# Shaping a minibinder against RlpA

Our starting design is an 86-residue helical minibinder, and its target is the endolytic peptidoglycan transglycosylase RlpA from Zhongshania.

Target sequence: MIEEPPVVVESGLASYYGDRHHNQKTASGERYRHELKTAAHRTLPLGSYVKVTNQKTGRSVLVRINDRGPFARGRIIDLSKSAFAEIGNTASGLLHVDVQVIE

Starting binder sequence: MLKLLFTQAAEAKSVEEFKRVVNQIVNGGFSEKETRRLLKQFEKELIKLGEKLVDQAPDEEEANDVIKKQMARIYNAAGAKNFLNQ

A model of the two together, with the target as the first chain:
């Protein structure tokens, strides 16, 4: 039996949180911390888990949505710094990613 | 009535006015289900406004950071996050 792959919800640009966000409350009420695997998304339910895949390398990270944003055109997700670093180089600032909701 | 309040808050472009809308929904005597639905509708419109404001801003990165923080302040008002967390 072949299991169907998760559906890609969205493809676009990912960035990450800067140091000024550290320990600030997110939309969920949790405080942002660089080391936690979390992310901001405009519309996915807070508390959702998503897999974010770097389109160029195929590397992925699992994050929990705990914040709202980004609001910039073309950006679909802002990752915690540690989550971004797992799938790309923070020096690049932006990654082209696919986002998939995990049940 | 909620549409009028949202329009007035949007014209003022004030986090405090949006917090008042949240408080009126949460404390408006609605059922828990209706409160959650109204806050979801409010959230949808608030997100559309945030996208518009960032798009019009001269520094998109700075505007994104500011709007994200303002959203968090609104969501944390009057316990709205308790209805919007899944």
């Amino acid at each position: 039996m072949i299991e169907e792959p998760p559906v890609v919800v969205e493809s676009g640009l990912a960035s990450y949180y800067g140091d000024r966000h550290h320990n600030q409350k997110t939309a969920s009420g949790e405080r942002y911390r660089h080391e936690l695997k979390t992310a901001a998304h405009r519309t996915l339910p807070l508390g959702s888990y998503v897999k974010v895949t770097n389109q160029k390398t195929g590397r992925s990270v699992l994050v929990r949505i705990n914040d709202r944003g980004p609001f910039a055109r073309g950006r679909i997700i802002d990752l915690s710094k540690s989550a971004f670093a797992e799938i790309g180089n923070t020096a690049s600032g932006l990654l082209h990613v696919d986002v998939q909701v995990i049940e | 009535m909620l549409k009028l309040l949202f329009t007035q808050a949007a014209e003022a472009k004030s986090v405090e006015e949006f917090k008042r809308v949240v408080n009126q929904i949460v404390n408006g005597g609605f059922s828990e289900k209706e409160t959650r639905r109204l806050l979801k509708q409010f959230e949808k419109e608030l997100i559309k406004l945030g996208e518009k404001l960032v798009d019009q801003a001269p520094d998109e990165e700075e505007a994104n950071d500011v709007i994200k923080k303002q959203m968090a302040r609104i969501y944390n008002a009057a316990g709205a996050k308790n209805f919007l967390n899944q």

The binder sits on the target through its third and fourth helices and its tail. Helix 3 presents E43, E51 and D55 to the target's R68, R42 and R73. Helix 4 runs past the target's R20, H21 and D78 toward the stretch around T26, and both helices lean on the target's F71.

Every structure and outcome here is computed, and no affinity has been measured. A script picks the mutations, and each variant is built on the running best.

## 1. E51M and V66L

The E51M, V66L variant is predicted to engage the target more strongly than the starting design does. On helix 3, E51 forms a salt bridge with the target's R42. Methionine gives up that charge, but stays against R42 and also reaches F71 and R73. A flexible, greasy side chain plausibly suits this patch of aromatic ring and arginine stems.

Position 66, on helix 4, has no lasting target contact as valine or leucine. Meanwhile, the binder's K68 settles against the target's G69 and F71. We cannot divide the credit, and both mutations go forward in the running best.

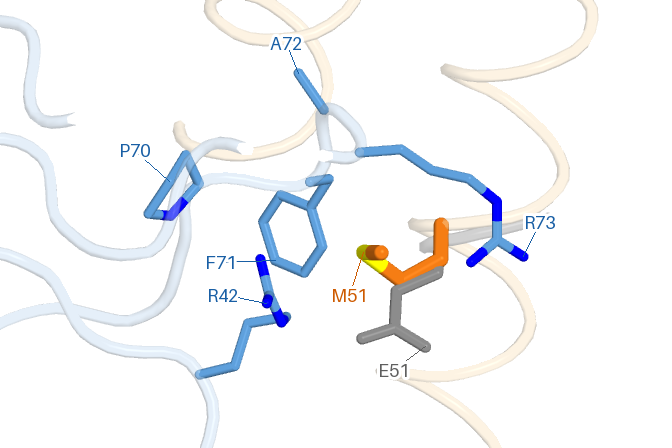
E51M among the target's R42, F71 and R73, with the old side chain in gray, the new one in orange and target residues in blue. Throughout, dashed lines are the polar contacts of just the one model drawn; the text follows the consensus of the predictions, so the two can differ.

## 2. D65Q and I67F

Following D65Q and I67F, both on helix 4, the binder is expected to bind more weakly. Glutamine keeps the hydrogen bond that D65 makes to the target's H21, but loses the salt bridge to R20. Phenylalanine rests on the target's F71 as isoleucine does, while the binder's K68 slips off G69 and F71. Either the lost charge pair or the bulkier ring could be responsible, and we keep neither mutation.

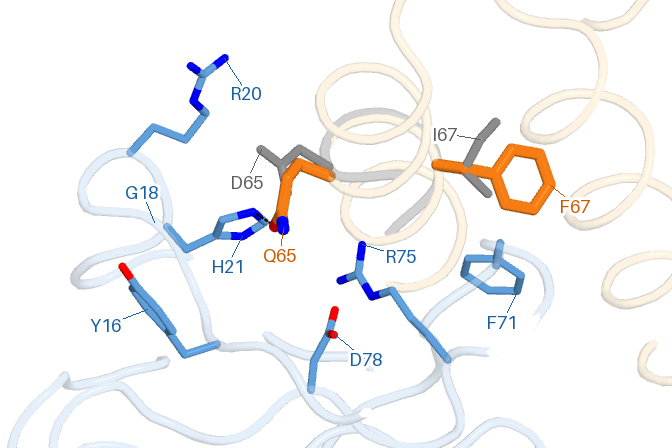
D65Q and I67F with the target's R20, H21 and F71.

## 3. N76W

Relative to the running best, N76W makes a far poorer predicted binder. Near the end of helix 4, N76 hydrogen bonds to the backbone of the target's T26 and G29. With tryptophan there, no reliable bound arrangement emerges. Exposed backbone offers polar groups in a fixed geometry, which a small amide can probably meet more easily than a large ring can.

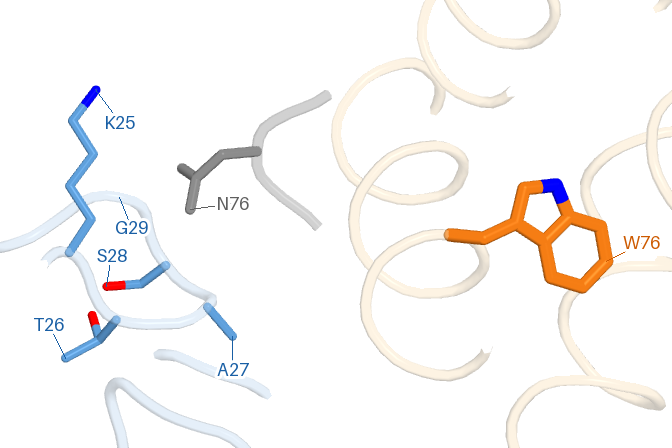
N76W, overlaid on the earlier design's pose, beside the target's K25 to G29.

## 4. V54L and K81R

For V54L with K81R, the computed outcome is negative for binding. On helix 3, leucine retains valine's contacts with the target's F71 and A72 and adds R73. In the tail, K81 only grazes the target's S28 and G29, whereas arginine lies against both and hydrogen bonds to the S28 backbone. The contacts look richer, so they do not explain the decline.

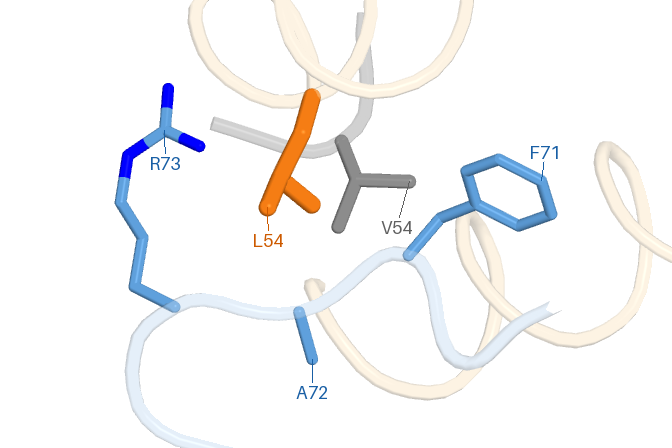
V54L next to the target's F71, A72 and R73.

## 5. E43R and A72L

The E43R, A72L variant is modelled as engaging the target far less strongly than the running best. The binder's E43 pairs with the target's R68, and arginine turns that attraction into two neighbouring positive charges. On helix 4, leucine at 72 touches the target's A27 in place of T26. The binder's N64 also leaves the target's P70, and D65 lets go of H21. Repulsion is a natural suspect, although the larger leucine may also disturb how the helix sits.

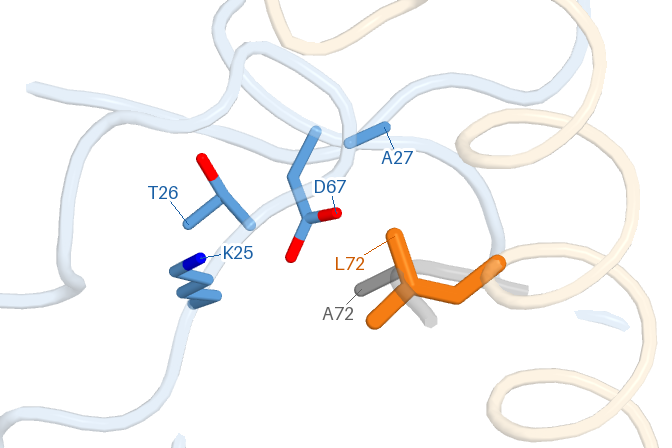
A72L near the target's T26, A27 and D67.

## 6. E43L

Following E43L alone, predicted binding is much weaker, and the complex cannot be placed with confidence. Leucine brings no repelling charge, but it cannot form glutamate's salt bridge with the target's R68. Taken with the previous variant, this suggests that the acid itself is valuable here.

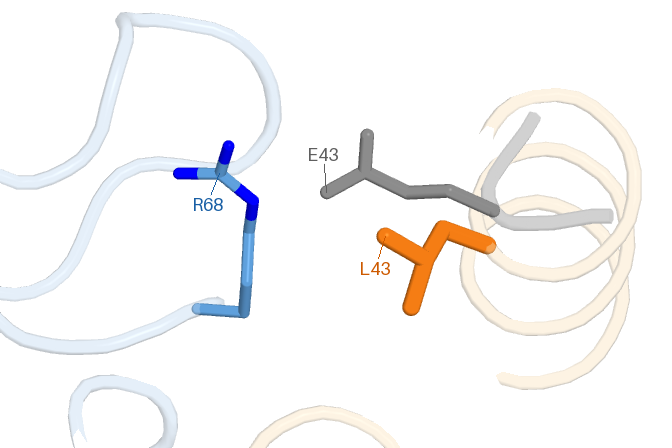
E43L, overlaid on the earlier design's pose, facing the target's R68.

## 7. N76M

Compared with the running best, N76M is expected to make a much poorer binder. No dependable pose comes out of it. Methionine is slimmer and more flexible than tryptophan, so ring bulk alone seems an incomplete explanation for this position. What both lack is the amide that bonds to the target's backbone at T26 and G29.

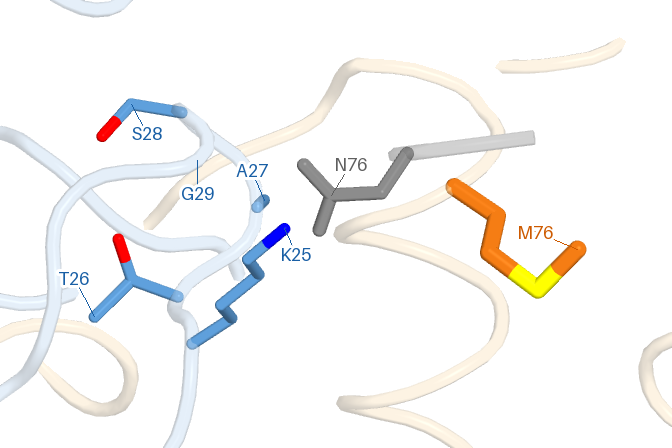
N76M, superimposed on the earlier design's pose, alongside the target's K25 to G29.

## 8. D65S and K68Q

D65S with K68Q computes as a loss for binding. Serine hydrogen bonds to the target's R20 and H21, but without aspartate's charge. The binder's K68 lies along the target's Y17, G69 and F71 and forms a salt bridge with D78. Glutamine stays on F71 and hydrogen bonds to Y17, but loses G69 and D78. Trading charge pairs for neutral bonds may be the cost, though we cannot say which position matters more.

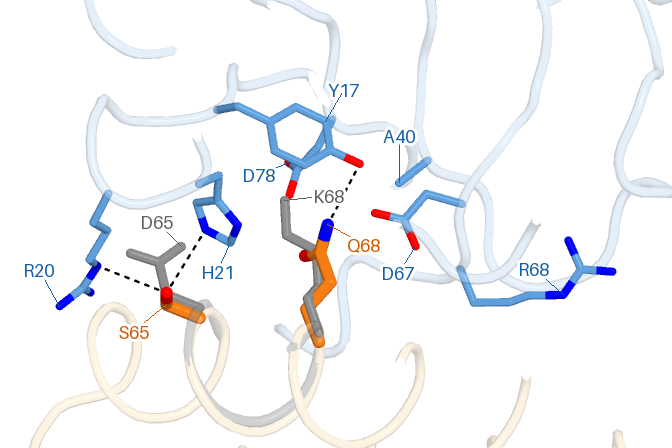
D65S and K68Q with the target's Y17, R20, H21 and D78.

## 9. M71H

The M71H variant is predicted to hold the target far less strongly than the running best. The binder's M71, on helix 4, nestles against the target's F71, and with histidine the docking becomes uncertain. A rigid, polar ring is probably a poor substitute for a pliable hydrophobic chain beside that phenylalanine.

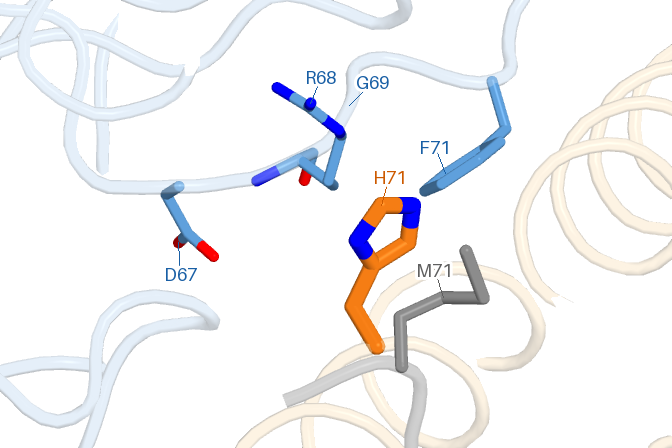
M71H, laid over the earlier design's pose, near the target's R68, G69 and F71.

## 10. K68E and N76Q

Following K68E and N76Q, the binder is expected to bind about as strongly as before. Glutamate puts a negative charge near the target's D78 and loses Y17, yet still lies along G69 and F71. Glutamine at 76 keeps an amide on the target's backbone, now at K25 and T26.

So the salt bridge from position 68 is not indispensable in this pairing, although one mutation could be offsetting the other. The running best stays unchanged.

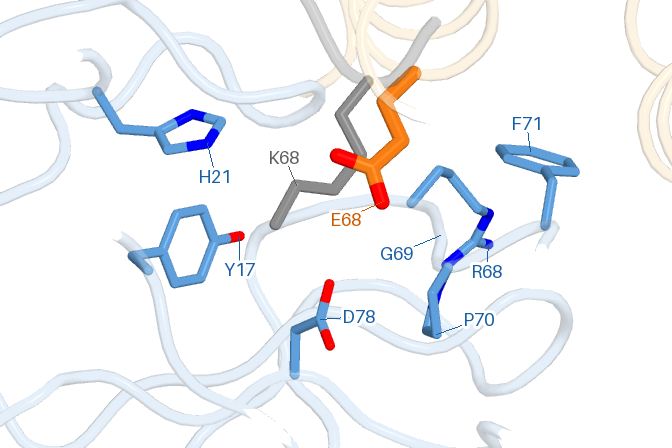
K68E among the target's Y17, G69, F71 and D78.

## 11. G50W and K81S

Against the running best, G50W with K81S gives a poorer predicted binder. On helix 3, G50 hardly reaches the target's F71, while tryptophan rests against it. Serine in the tail touches the target's S28, and the binder's I47 and M71 pick up the target's F71 and R68, respectively. These added contacts leave the setback unexplained.

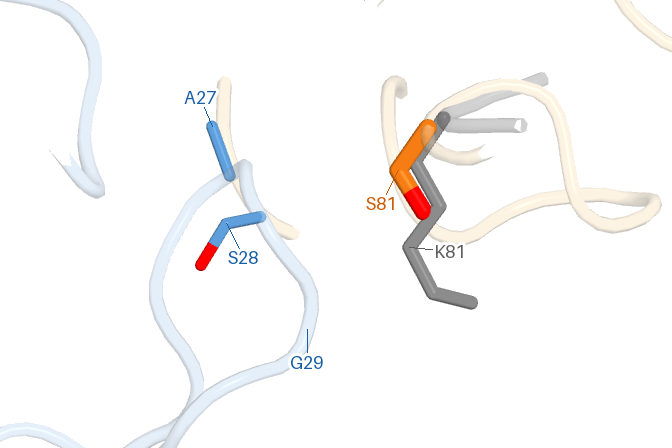
K81S beside the target's A27, S28 and G29.

## 12. D65E and I67F

The computed result of D65E with I67F is unfavorable for binding. Glutamate keeps the charge and still touches the target's R20 and H21, yet the salt bridge to R20 disappears. F67 again meets the target's F71, and the binder's K68 again loses G69. Aspartate's shorter reach may matter, but this variant shares I67F with variant 2, so the phenylalanine could account for both declines.

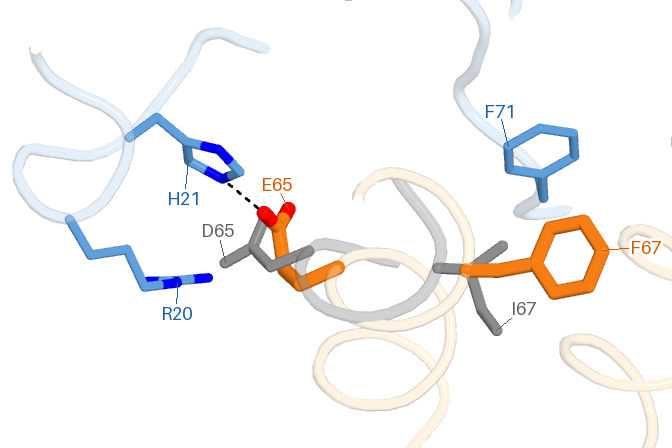
D65E and I67F against the target's R20, H21 and F71.

## 13. I47L and K68D

The I47L, K68D variant is modelled as engaging the target much less strongly than the running best. No trustworthy complex is available to inspect. Leucine rearranges the branching of the helix 3 residue that leans on the target's R42, while aspartate replaces lysine's long chain with a short acid near the target's D78. This pair alone cannot tell us which does the harm.

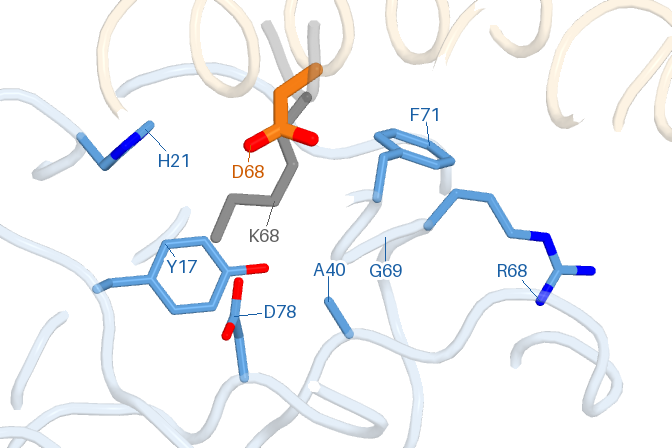
K68D with the target's Y17, G69, F71 and D78.

## 14. M51H and N76V

Following M51H and N76V, predicted binding is far weaker, with no settled pose. Histidine puts a polar ring where methionine spans the target's R42, F71 and R73. Valine removes the amide that bonds to the target's backbone. That fits the other nonpolar replacements at 76, so we cannot judge histidine on its own.

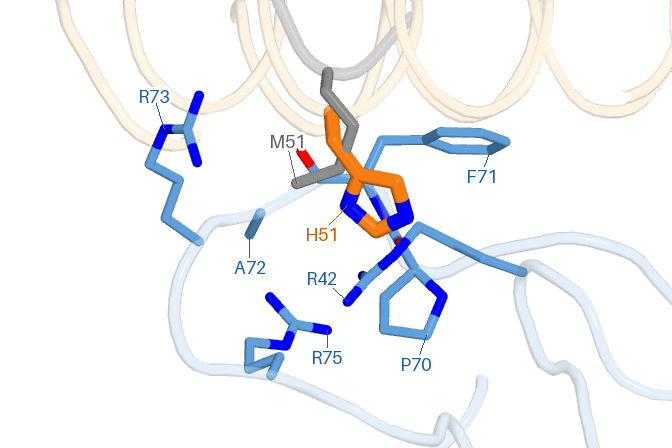
M51H, overlaid on the earlier design's pose, among the target's R42, F71 and R73.

## 15. E43I and Y75W

Relative to the running best, E43I with Y75W makes a far poorer predicted binder. Its placement on the target is unresolved. On helix 4, Y75 touches the target's A27, L46 and R68 and hydrogen bonds to R68. Tryptophan is larger and lacks the hydroxyl, while isoleucine removes the binder's salt bridge to that same arginine. Given E43L, losing the acid might be enough.

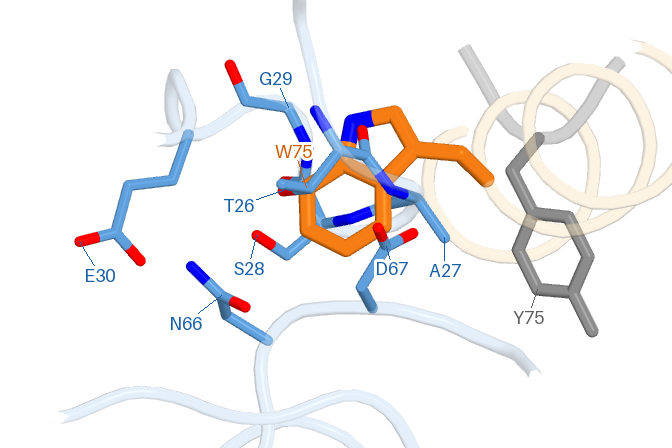
Y75W, superimposed on the earlier design's pose, near the target's A27, S28 and D67.

## 16. K68D

For K68D alone, the computed outcome is strongly negative for binding. No credible pose is found, so this mutation could explain variant 13 without I47L. Glutamate has the same charge and is tolerated alongside N76Q, which suggests that length matters too. Aspartate may be too short to lie along the target's G69 and F71, while still bringing an acid toward D78.

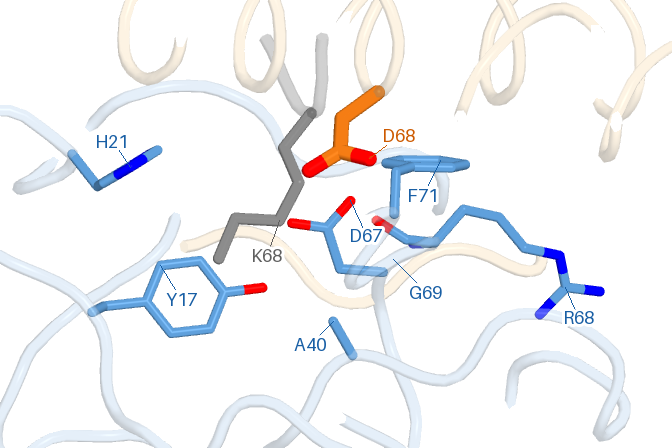
K68D, laid over the earlier design's pose, by the target's Y17, G69 and F71.

## 17. K69L

The K69L variant is predicted to engage the target far more strongly than the running best does. On helix 4, K69 touches the target's H21, and leucine keeps that contact while adding Q24. The binder's I47, K68 and N76 also gain contacts with the target's F71, H21 and K25, respectively.

Leucine probably offers a better nonpolar surface here. It also removes a positive charge that sits close to the target's R20 in the starting design. We carry this mutation forward.

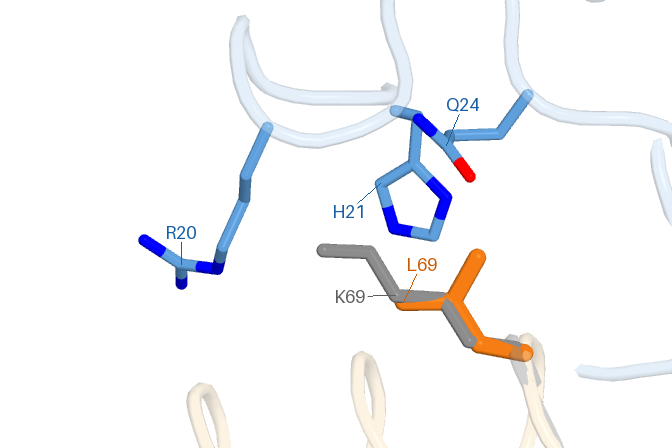
K69L beside the target's R20, H21 and Q24.

## What this target wants

The overall best design carries E51M, V66L and K69L. It has a confidently modelled interface and far stronger predicted binding than the start.

Final binder sequence: MLKLLFTQAAEAKSVEEFKRVVNQIVNGGFSEKETRRLLKQFEKELIKLGMKLVDQAPDEEEANDLIKLQMARIYNAAGAKNFLNQ

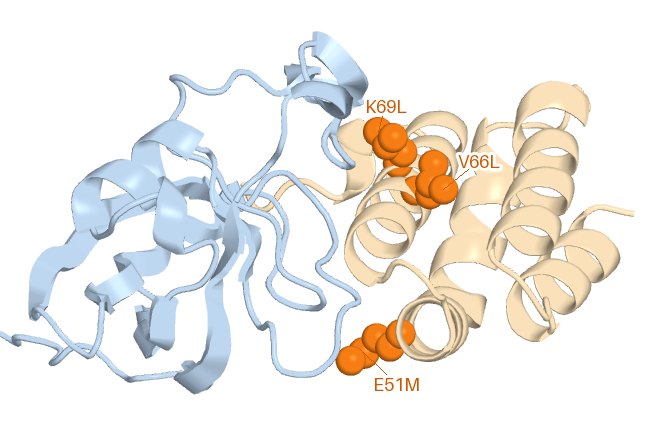
The final complex, with the target in pale blue, the binder in pale orange and the side chains changed from the start as orange spheres.

The predictions favor a hydrophobic collar around the target's F71, made by the binder's I47, M51, V54, I67 and M71. They also favor leucine at 69 against the target's H21 and Q24, the clearest gain from a single mutation. Methionine at 51 belongs to the best design, though its benefit is never separated from V66L.

Around that collar, the predictions favor an acid at 43 for the target's R68, an amide at 76 for the backbone near T26, and a long side chain at 68, where lysine also pairs with the target's D78. Keeping the binder's D65 and Y75 looks prudent, although neither is changed alone. The binder's D55, E61 and N64 add polar contacts that remain untested.

The predictions argue against nonpolar residues at 43 or 76, aspartate at 68 and histidine at 71. Extra bulk against the target's F71 brings no computed gain in the pairs tried, even where it adds contacts.